Designing an antibody against limonene-1,2-epoxide hydrolase

How do you grip a surface that is greasy in some places and charged in others? Our site on bacterial limonene-1,2-epoxide hydrolase mixes valines and aromatic rings with glutamates, arginines and exposed strand backbone. A binder has to cover the nonpolar parts while compensating the polar groups for any water it displaces.

Here is the target: MKFALLAMAVAFFSPTVWSQTCTTPSEAEHRKLRTPIETVTAFSAAFPKDNGTFAIRQWFTPRTVWVNEGVSTTTGIEEALAFLNRPGKSPDITAVHFDMLAIAADGNRVLTERLDRFVRKDGSSVAAVKVMGIFEVEGDCIVAWWDYFDVNFSKKISNTQK

And here is our starting antibody Fv: VH: QVQLVQSGAEVKKPGASVKVSCKASGYTFRYFSIHWVRQAPGQGLEWMGYISMRYDTTNYHQNFKDRVTMTRDTSISTAYMELSRLRSDDTAVYYCARSKRSENGDYYFYPWGQGTTVTVSS VL: DIVMSQSPSSLSASVGDRVTITCKSSQSLLQDFFGLNYLAWYQQKPGKSPKLLIYWASILKSGVPDRFSGSGSGTDFTLTISSLQPEDFATYYCQQTYVGPTFGQGTKLEIK

In silico complex, binder last:
């Protein structure tokens, strides 16, 4: 004999931990979306948590392209996390903070001027780099992110300390 | 499904030109570059150059600079490589391959096209 | 051009063997601050296009079996196959991914 009540109870105990973190354009009509600037601001503010893992899982899509010009390019969430957890990462760096100096939008593109600070657990700086970054937003998801900076920012500091 | 599909095999005489197409699907074409790599029979892989889809800029290896032209048509997600003044030692399989960018770092290739055999004989 | 030197040029092995292939670059491929090594490994079977196995020297491409691994830093790199399978008999190439990409000459892995 089937338990109709038990089947309904099983349906109520179904996993509801599907975390739709950002909204694609196809879902947009069912809730209010952040603007492109609001999306990038929220992403940037969240980035220090779990050394970027939280923010990547919340705002990236399976197709998101992330470019650190002259350094790396990743596609999707798994490659972005592989970059964040790369074997050669300095163990001293526990977070990156994006100090937003200016932000503007051109449609779905968000232009940012930042100082990115790589910090230790105690909050002291390992390095800082001036960045011009461009984000492309669809719905309230980040679908592309290009950061432009001097690839040699740490080498210049090293060379002057001789 | 990320895929690159190339045009069919070509047989050419010395002095002719060949134009190979590479049609992309399954990803955002404008975010990546297309590189061209050839392999002569029984030989290794030889990088020829790339075209950036984002910037429509090219970079050719010195050995091909004066004979190769790489172009794109973003409306049909297709890249082209044209090699002119063909010689018998241009006989090879020509591959297109996707890479993420045009300068300094991260030129690993995924996916590759199936290859286009070009035979140059008199 | 950055010169990539592979060793050995050919190798005979049996199914179940552990195999190592080395690759040496004429320049360091290490980006100091980010800790990335700009080296990739490819597998190529006769009549087929190359297949990406490993990028950033040690990161396995999605869908590649975990018997493949990469190691090394700077100028010296190694591809390892921990227990050789019948489908692993192929030619293997390393490639520097930094500037004007260049390939090693290849290592042909054959059935003993």
């Amino acid at each position: 004999m089937k338990f109709a009540l038990l089947a309904m109870a099983v349906a109520f105990f179904s996993p509801t931990v599907w975390s739709q973190t950002c909204t694609t354009p196809s879902e947009a009509e069912h809730r209010k979306l952040r603007t492109p600037i609001e999306t990038v601001t929220a992403f940037s503010a969240a980035f220090p948590k779990d050394n970027g893992t939280f923010a990547i899982r919340q705002w990236f899509t399976p197709r998101t392209v992330w470019v650190n010009e002259g350094v790396s390019t990743t596609t999707g969430i798994e490659e972005a996390l592989a970059f964040l957890n790369r074997p050669g990462k300095s163990p001293d760096i526990t977070a990156v903070h994006f100090d937003m100096l200016a932000i503007a939008a051109d449609g779905n593109r968000v232009l940012t001027e930042r100082l990115d600070r790589f910090v230790r657990k105690d909050g002291s700086s390992v390095a800082a780099v001036k960045v011009m970054g461009i984000f492309e937003v669809e719905g309230d998801c980040i679908v592309a992110w290009w950061d432009y900076f001097d690839v040699n920012f740490s080498k210049k500091i090293s060379n002057t300390q001789k | 499904q990320v895929q690159l599909v190339q045009s069919g095999a070509e047989v050419k005489k010395p002095g002719a030109s060949v134009k190979v197409s590479c049609k992309a699907s399954g990803y955002t074409f404008r975010y990546f570059s297309i590189h061209w790599v050839r392999q002569a029979p029984g030989q290794g892989l030889e990088w020829m150059g790339y075209i950036s889809m984002r910037y429509d800029t090219t970079n050719y290896h010195q050995n091909f600079k004066d004979r190769v032209t790489m172009t794109r048509d973003t409306s049909i997600s297709t890249a082209y490589m044209e090699l002119s003044r063909l010689r018998s030692d241009d006989t090879a399989v020509y591959y297109c391959a996707r890479s993420k960018r045009s300068e300094n770092g991260d030129y690993y290739f995924y996916p590759w096209g199936q290859g286009t055999t070009v035979t140059v004989s008199s | 051009d950055i010169v990539m030197s592979q060793s050995p040029s050919s190798l005979s092995a049996s199914v179940g063997d552990r195999v190592t292939i080395t690759c040496k670059s004429s320049q360091s491929l290490l980006q100091d601050f980010f800790g990335l090594n700009y080296l990739a490994w490819y597998q190529q079977k006769p009549g087929k296009s190359p297949k990406l196995l490993i990028y950033w020297a040690s990161i396995l491409k999605s869908g590649v079996p975990d018997r493949f691994s990469g190691s090394g830093s700077g100028t010296d790199f190694t591809l390892t196959i921990s227990s050789l399978q019948p489908e692993d008999f192929a030619t293997y190439y390393c490639q520097q991914t930094y500037v004007g990409p260049t390939f090693g000459q290849g290592t042909k892995l054959e059935i003993k």

Nobody has measured binding here; every structure and outcome is a computed prediction. I mark the antibody's heavy and light chains with H: and L:, leave target residues unprefixed, and number each chain sequentially.

Round 1. We begin with H:K100->V/L:Y38->H. The lysine, in CDR-H3, lies against T73, hydrogen-bonds to T75 and forms a salt bridge with E79. The tyrosine, in CDR-L1, touches V71 and bonds to its backbone. Under this variant, interaction with the target is predicted to be favoured, so both mutations go forward. Valine covers V65 and T73, and histidine keeps the backbone bond. Nearby, H:D106 gains a hydrogen bond to T73, while H:Y108 bonds to E79 and the T73 backbone. That network may repay the lost salt bridge, though I can't credit either mutation alone.

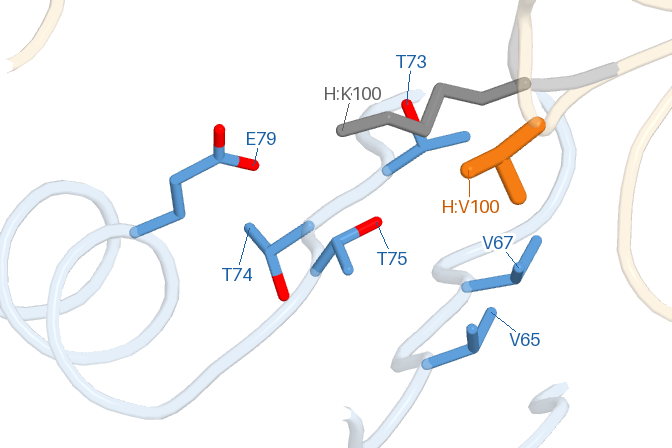
H:K100->V beside V65, T73, T75 and E79, with the old side chain gray, the new one orange and target residues blue. In every panel, a dashed line is a polar contact in that particular model; the text follows the consensus of the predictions, so the two can differ.

Round 2. Next comes H:V100->I/H:Y108->S, changing the valine on V65 and T73 and the tyrosine bonded to T73 and E79. Here's my read on the prediction: probably a large loss in affinity, so we keep neither. Isoleucine additionally reaches V67, but serine finds no lasting partner, and H:D106 loses its hydrogen bonds to T73. Extra nonpolar contact apparently cannot replace that polar network.

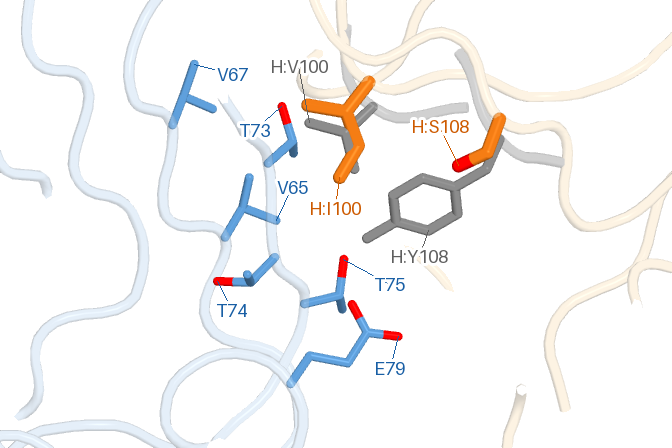
H:V100->I/H:Y108->S with V65, V67, T73 and E79.

Round 3. Now take L:G35->S/L:I59->Y. The CDR-L1 glycine grazes G88, and the CDR-L2 isoleucine rests on P87. Introduced into this binder, the pair is a predicted setback for binding, and we drop it. Serine bonds to the G88 backbone, and tyrosine spreads over A82, R86 and P87. However, H:Y108 lets go of E79 and L:L36 leaves S72, losses that may outweigh the local gains.

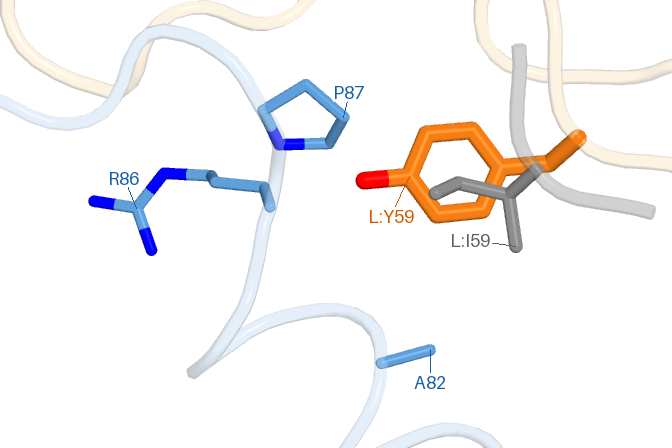
L:I59->Y beside A82, R86 and P87.

Round 4. H:V100->A/H:R101->G trims the valine on V65 and T73 and a neighbouring arginine that only brushes V67 and E69. In the modelled complex, this change is roughly affinity-neutral, and the best design so far stands. Alanine still touches T73, while glycine hardly reaches it. Some contacts go, including the H:Y108 bond to E79, yet neither original side chain seems essential in this setting.

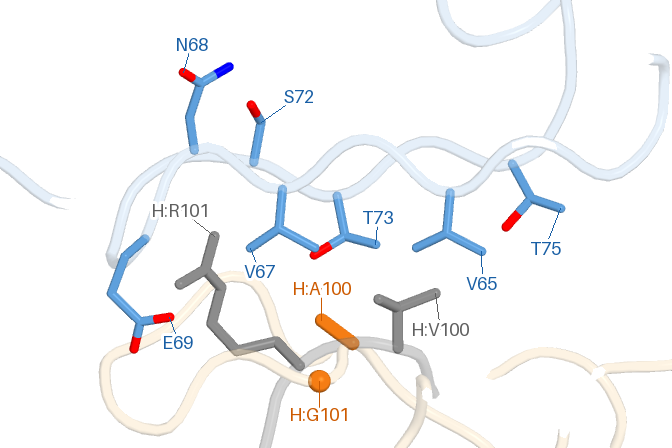
H:V100->A/H:R101->G near V65, V67, E69 and T73.

Round 5. Consider H:E103->R/L:F33->P/L:F34->L. The CDR-H3 glutamate scarcely meets E69. In CDR-L1, L:F33 lies against F118, A127, F153 and S154, and L:F34 against V71, F83, F149 and F153. Under this variant, interaction is predicted to be strongly disfavoured, so we discard it. The antibody can no longer be placed reliably, which leaves no new contacts to inspect. I suspect the loss of both rings from a hydrophobic patch, although proline's rigidity or the charge reversal could contribute.

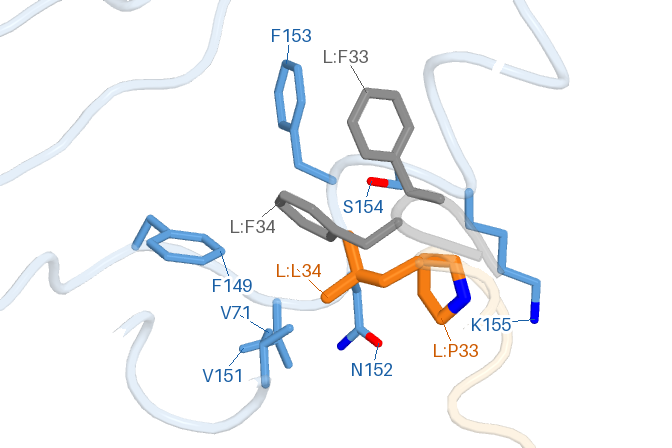
L:F33->P/L:F34->L with V71, F149, F153 and S154.

Round 6. Further along CDR-L1 we have L:G35->H/L:L36->D. The glycine skims G88, and the leucine sits among V71, S72, F83 and R86. My read on the computed result: probably a large drop in affinity, and neither mutation stays. Again, no trustworthy bound arrangement emerges. Burying aspartate beside V71 and F83 would plausibly be costly, and histidine may crowd a turn that suits glycine.

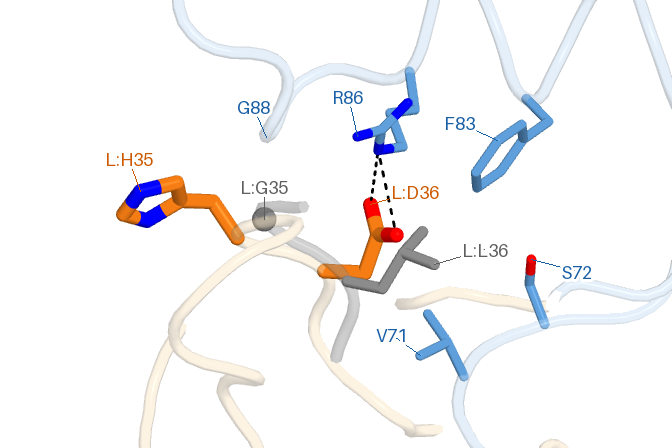
L:G35->H/L:L36->D with V71, F83, R86 and G88.

Round 7. Over in CDR-H1, we try H:R30->K/H:Y31->R. The arginine forms a salt bridge with E136; the tyrosine hydrogen-bonds to E136 while covering V65, A144 and W146. In this binder, the pair is expected to set binding back, so it goes no further. Lysine holds no steady contact. The new arginine pairs with E136 and E138 and touches V143, but charge pairing seems a poor substitute for a ring on that nonpolar surface.

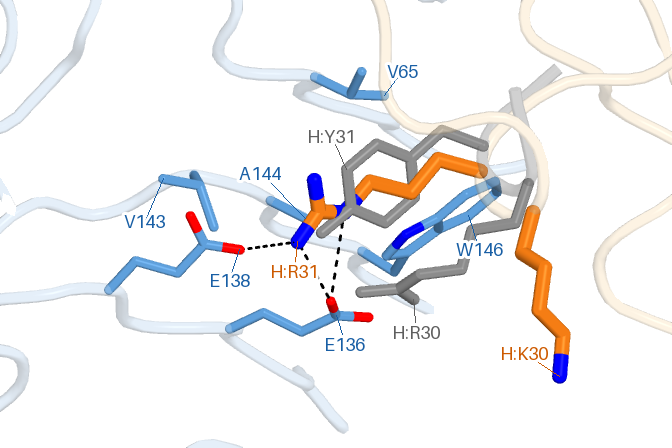
H:R30->K/H:Y31->R among V65, E136, E138, V143 and W146.

Round 8. H:V100->W/L:D32->E enlarges the valine on V65 and T73 and lengthens a CDR-L1 aspartate that has no stable target partner. For the complex, this is computed to be an affinity-reducing change, and we leave it behind. Tryptophan meets V67, E69 and T73, hydrogen-bonding to the last, but gives up V65. Glutamate stays unengaged, and L:L36 loses S72. The ring may be too bulky, though the contacts don't settle it.

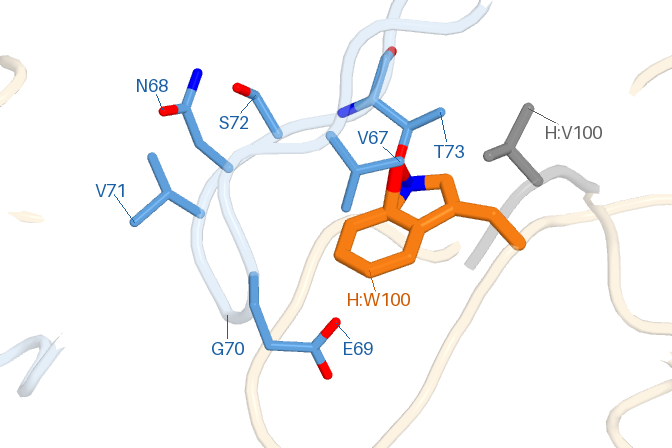
H:V100->W beside V67, E69 and T73.

Round 9. Back in CDR-L1 is L:Q31->M/L:F34->V. The glutamine lightly touches V71 and V151; the phenylalanine nestles against V71, F83, F149 and F153. With these mutations, the modelled interaction is disfavoured, so we keep the old residues. Methionine settles on V71. Valine retains V71 and the bond from its own backbone to R86, but misses all those target phenylalanines, which is the likely cost.

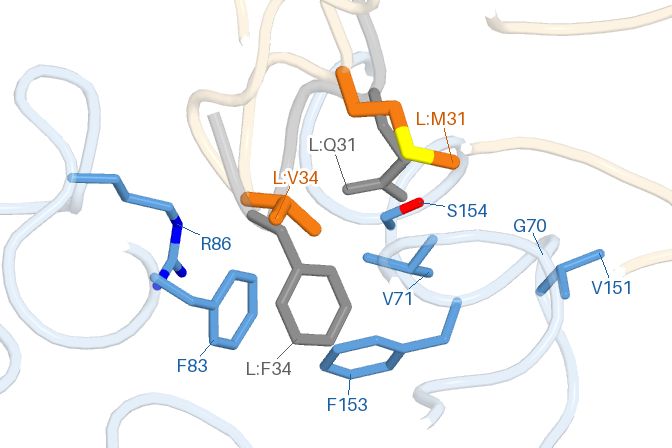
L:Q31->M/L:F34->V with V71, F83, R86, V151 and F153.

Round 10. L:F34->L/L:H38->Y replaces that same ring and reverts the histidine bonded to the V71 backbone. Here's how I read the prediction: probably a loss in affinity, leaving the best design so far unchanged. Tyrosine preserves the backbone bond. Leucine touches V71, F83 and R86 but not F149 or F153, and L:L36 slips off V71 and S72. Together with the valine result, this suggests that L:34 needs aromatic reach as well as hydrophobicity.

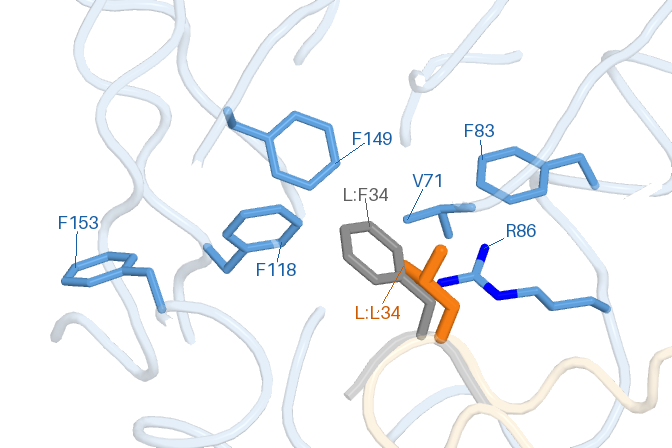
L:F34->L among V71, F83, R86, F149 and F153.

Round 11. Now H:R30->Y/H:Y31->V/H:F32->L. This CDR-H1 stretch supplies the salt bridge to E136, the tyrosine spanning V65, E136, A144 and W146, and a phenylalanine on V65. Introduced together, these mutations are a major predicted setback for binding, and none survives. Valine and leucine touch only V65, and the new tyrosine just grazes E136. Losing both the polar hold on E136 and the cover over A144 and W146 probably explains much of the damage.

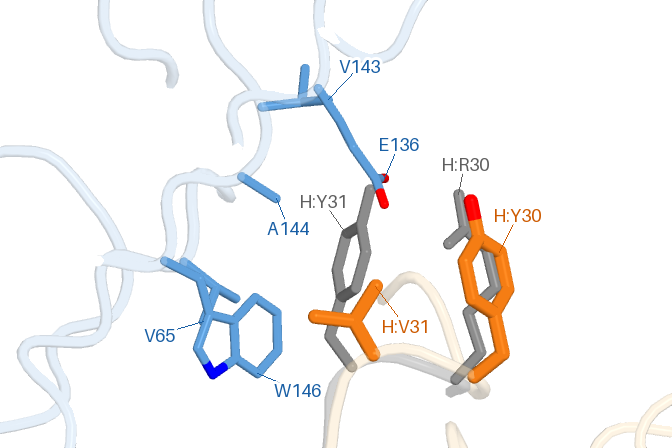
H:R30->Y/H:Y31->V with V65, E136, A144 and W146.

Round 12. H:F32->L/H:D106->S changes the ring on V65 and the CDR-H3 aspartate that lies against S72 and hydrogen-bonds to T73. For the bound antibody, the change is predicted to reduce affinity, so we pass over it. Leucine keeps V65, but serine makes only glancing contact with V71 and S72. The missing T73 bonds are a plausible cause, although H:V100 also loses V65 and L:F34 loses F83.

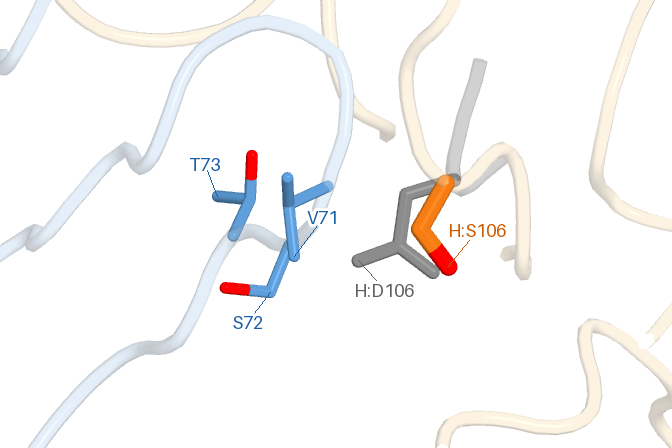
H:D106->S beside V71, S72 and T73.

Round 13. Take H:V100->A/H:N104->K/L:L36->I. The valine contacts V65 and T73, the CDR-H3 asparagine hydrogen-bonds to E69, and the leucine meets V71, S72, F83 and R86. Under this variant, interaction is expected to be favoured, and all three mutations go forward. Alanine keeps T73, isoleucine keeps F83 and R86, and lysine only brushes E69, G70 and F149. These sparser contacts don't explain the gain, though a positive charge near E69 might help.

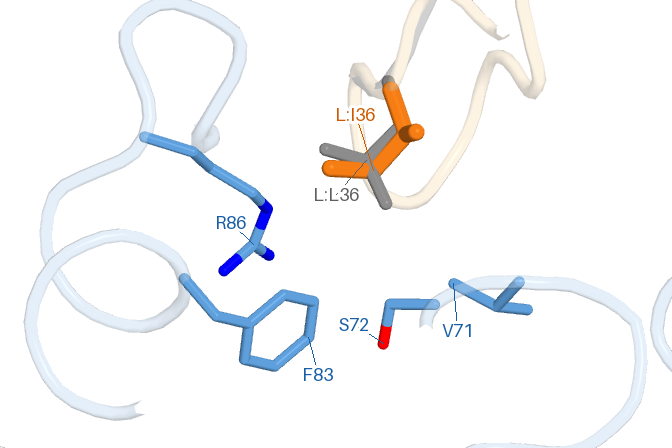
L:L36->I with V71, S72, F83 and R86.

Round 14. H:F32->Y/H:A100->V adds a hydroxyl to the ring on V65 and restores valine where alanine touches T73. My read on this prediction: probably a gain in affinity, making it the best design so far. Tyrosine holds V65 and adds a hydrogen bond to T75, while valine still contacts T73. The new bond is an attractive explanation, but the two mutations arrive together.

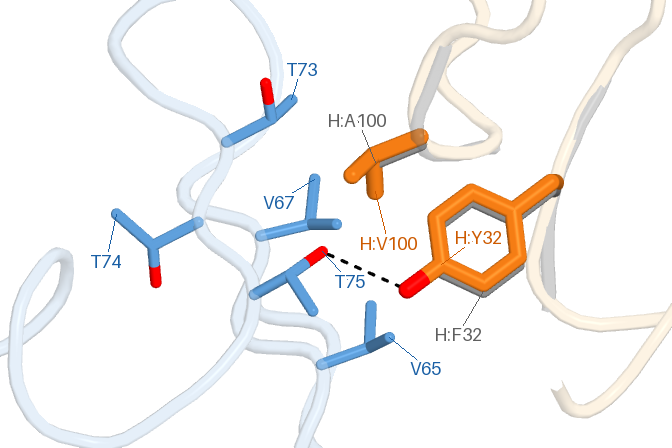
H:F32->Y/H:A100->V near V65, T73 and T75.

Round 15. H:Y32->Q/L:K61->R swaps that tyrosine on V65 and T75, along with the CDR-L2 lysine that pairs with E79. Put into this binder, the pair is a large computed setback for binding, and we keep neither. Glutamine preserves the V65 and T75 contacts, but arginine fails to hold E79. In CDR-H3, H:R101 also loses W146, and the H:E103 backbone loses its bond to E69. Those losses may well outweigh new contacts elsewhere, such as H:R54 on W146.

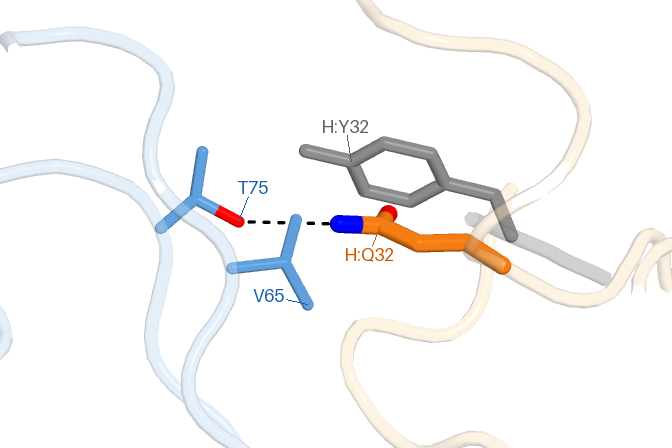
H:Y32->Q beside V65 and T75.

The overall best, then, is the design from round 14, carrying H:F32->Y/H:K100->V/H:N104->K/L:L36->I/L:Y38->H. It is predicted to bind far better than the start, and its interface is modelled with confidence.

Here is its sequence: VH: QVQLVQSGAEVKKPGASVKVSCKASGYTFRYYSIHWVRQAPGQGLEWMGYISMRYDTTNYHQNFKDRVTMTRDTSISTAYMELSRLRSDDTAVYYCARSVRSEKGDYYFYPWGQGTTVTVSS VL: DIVMSQSPSSLSASVGDRVTITCKSSQSLLQDFFGINHLAWYQQKPGKSPKLLIYWASILKSGVPDRFSGSGSGTDFTLTISSLQPEDFATYYCQQTYVGPTFGQGTKLEIK

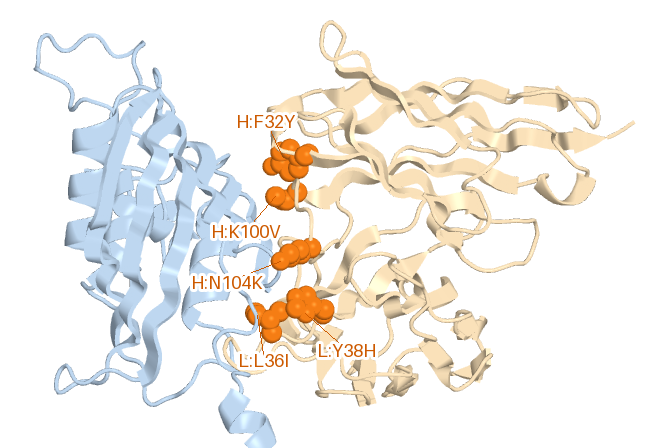
The final complex, with the target pale blue, the binder pale orange and side chains that differ from the start as orange spheres.

So what does this target want? Remembering that no mutation is tested alone, the predictions favour aromatic rings at L:33 and L:34, against the patch around F118, F149 and F153, with a branched nonpolar residue at L:36 on F83. They favour arginine at H:30 for E136, and tyrosines at H:31 and H:32, which cover V65 while hydrogen-bonding to E136 and T75.

Around T73, they favour a compact nonpolar side chain at H:100, with H:D106 and H:Y108 supplying hydrogen bonds. The best model also has histidine at L:38 bonded to the V71 backbone, and lysines at H:104 and L:61 facing E69 and E79.

The predictions argue against shrinking the aromatic anchors, putting an acid at L:36, or cutting the partners of T73 down to serine. They also caution against treating lysine and arginine as interchangeable: at both H:30 and L:61, the swap keeps the charge but loses the modelled salt bridge.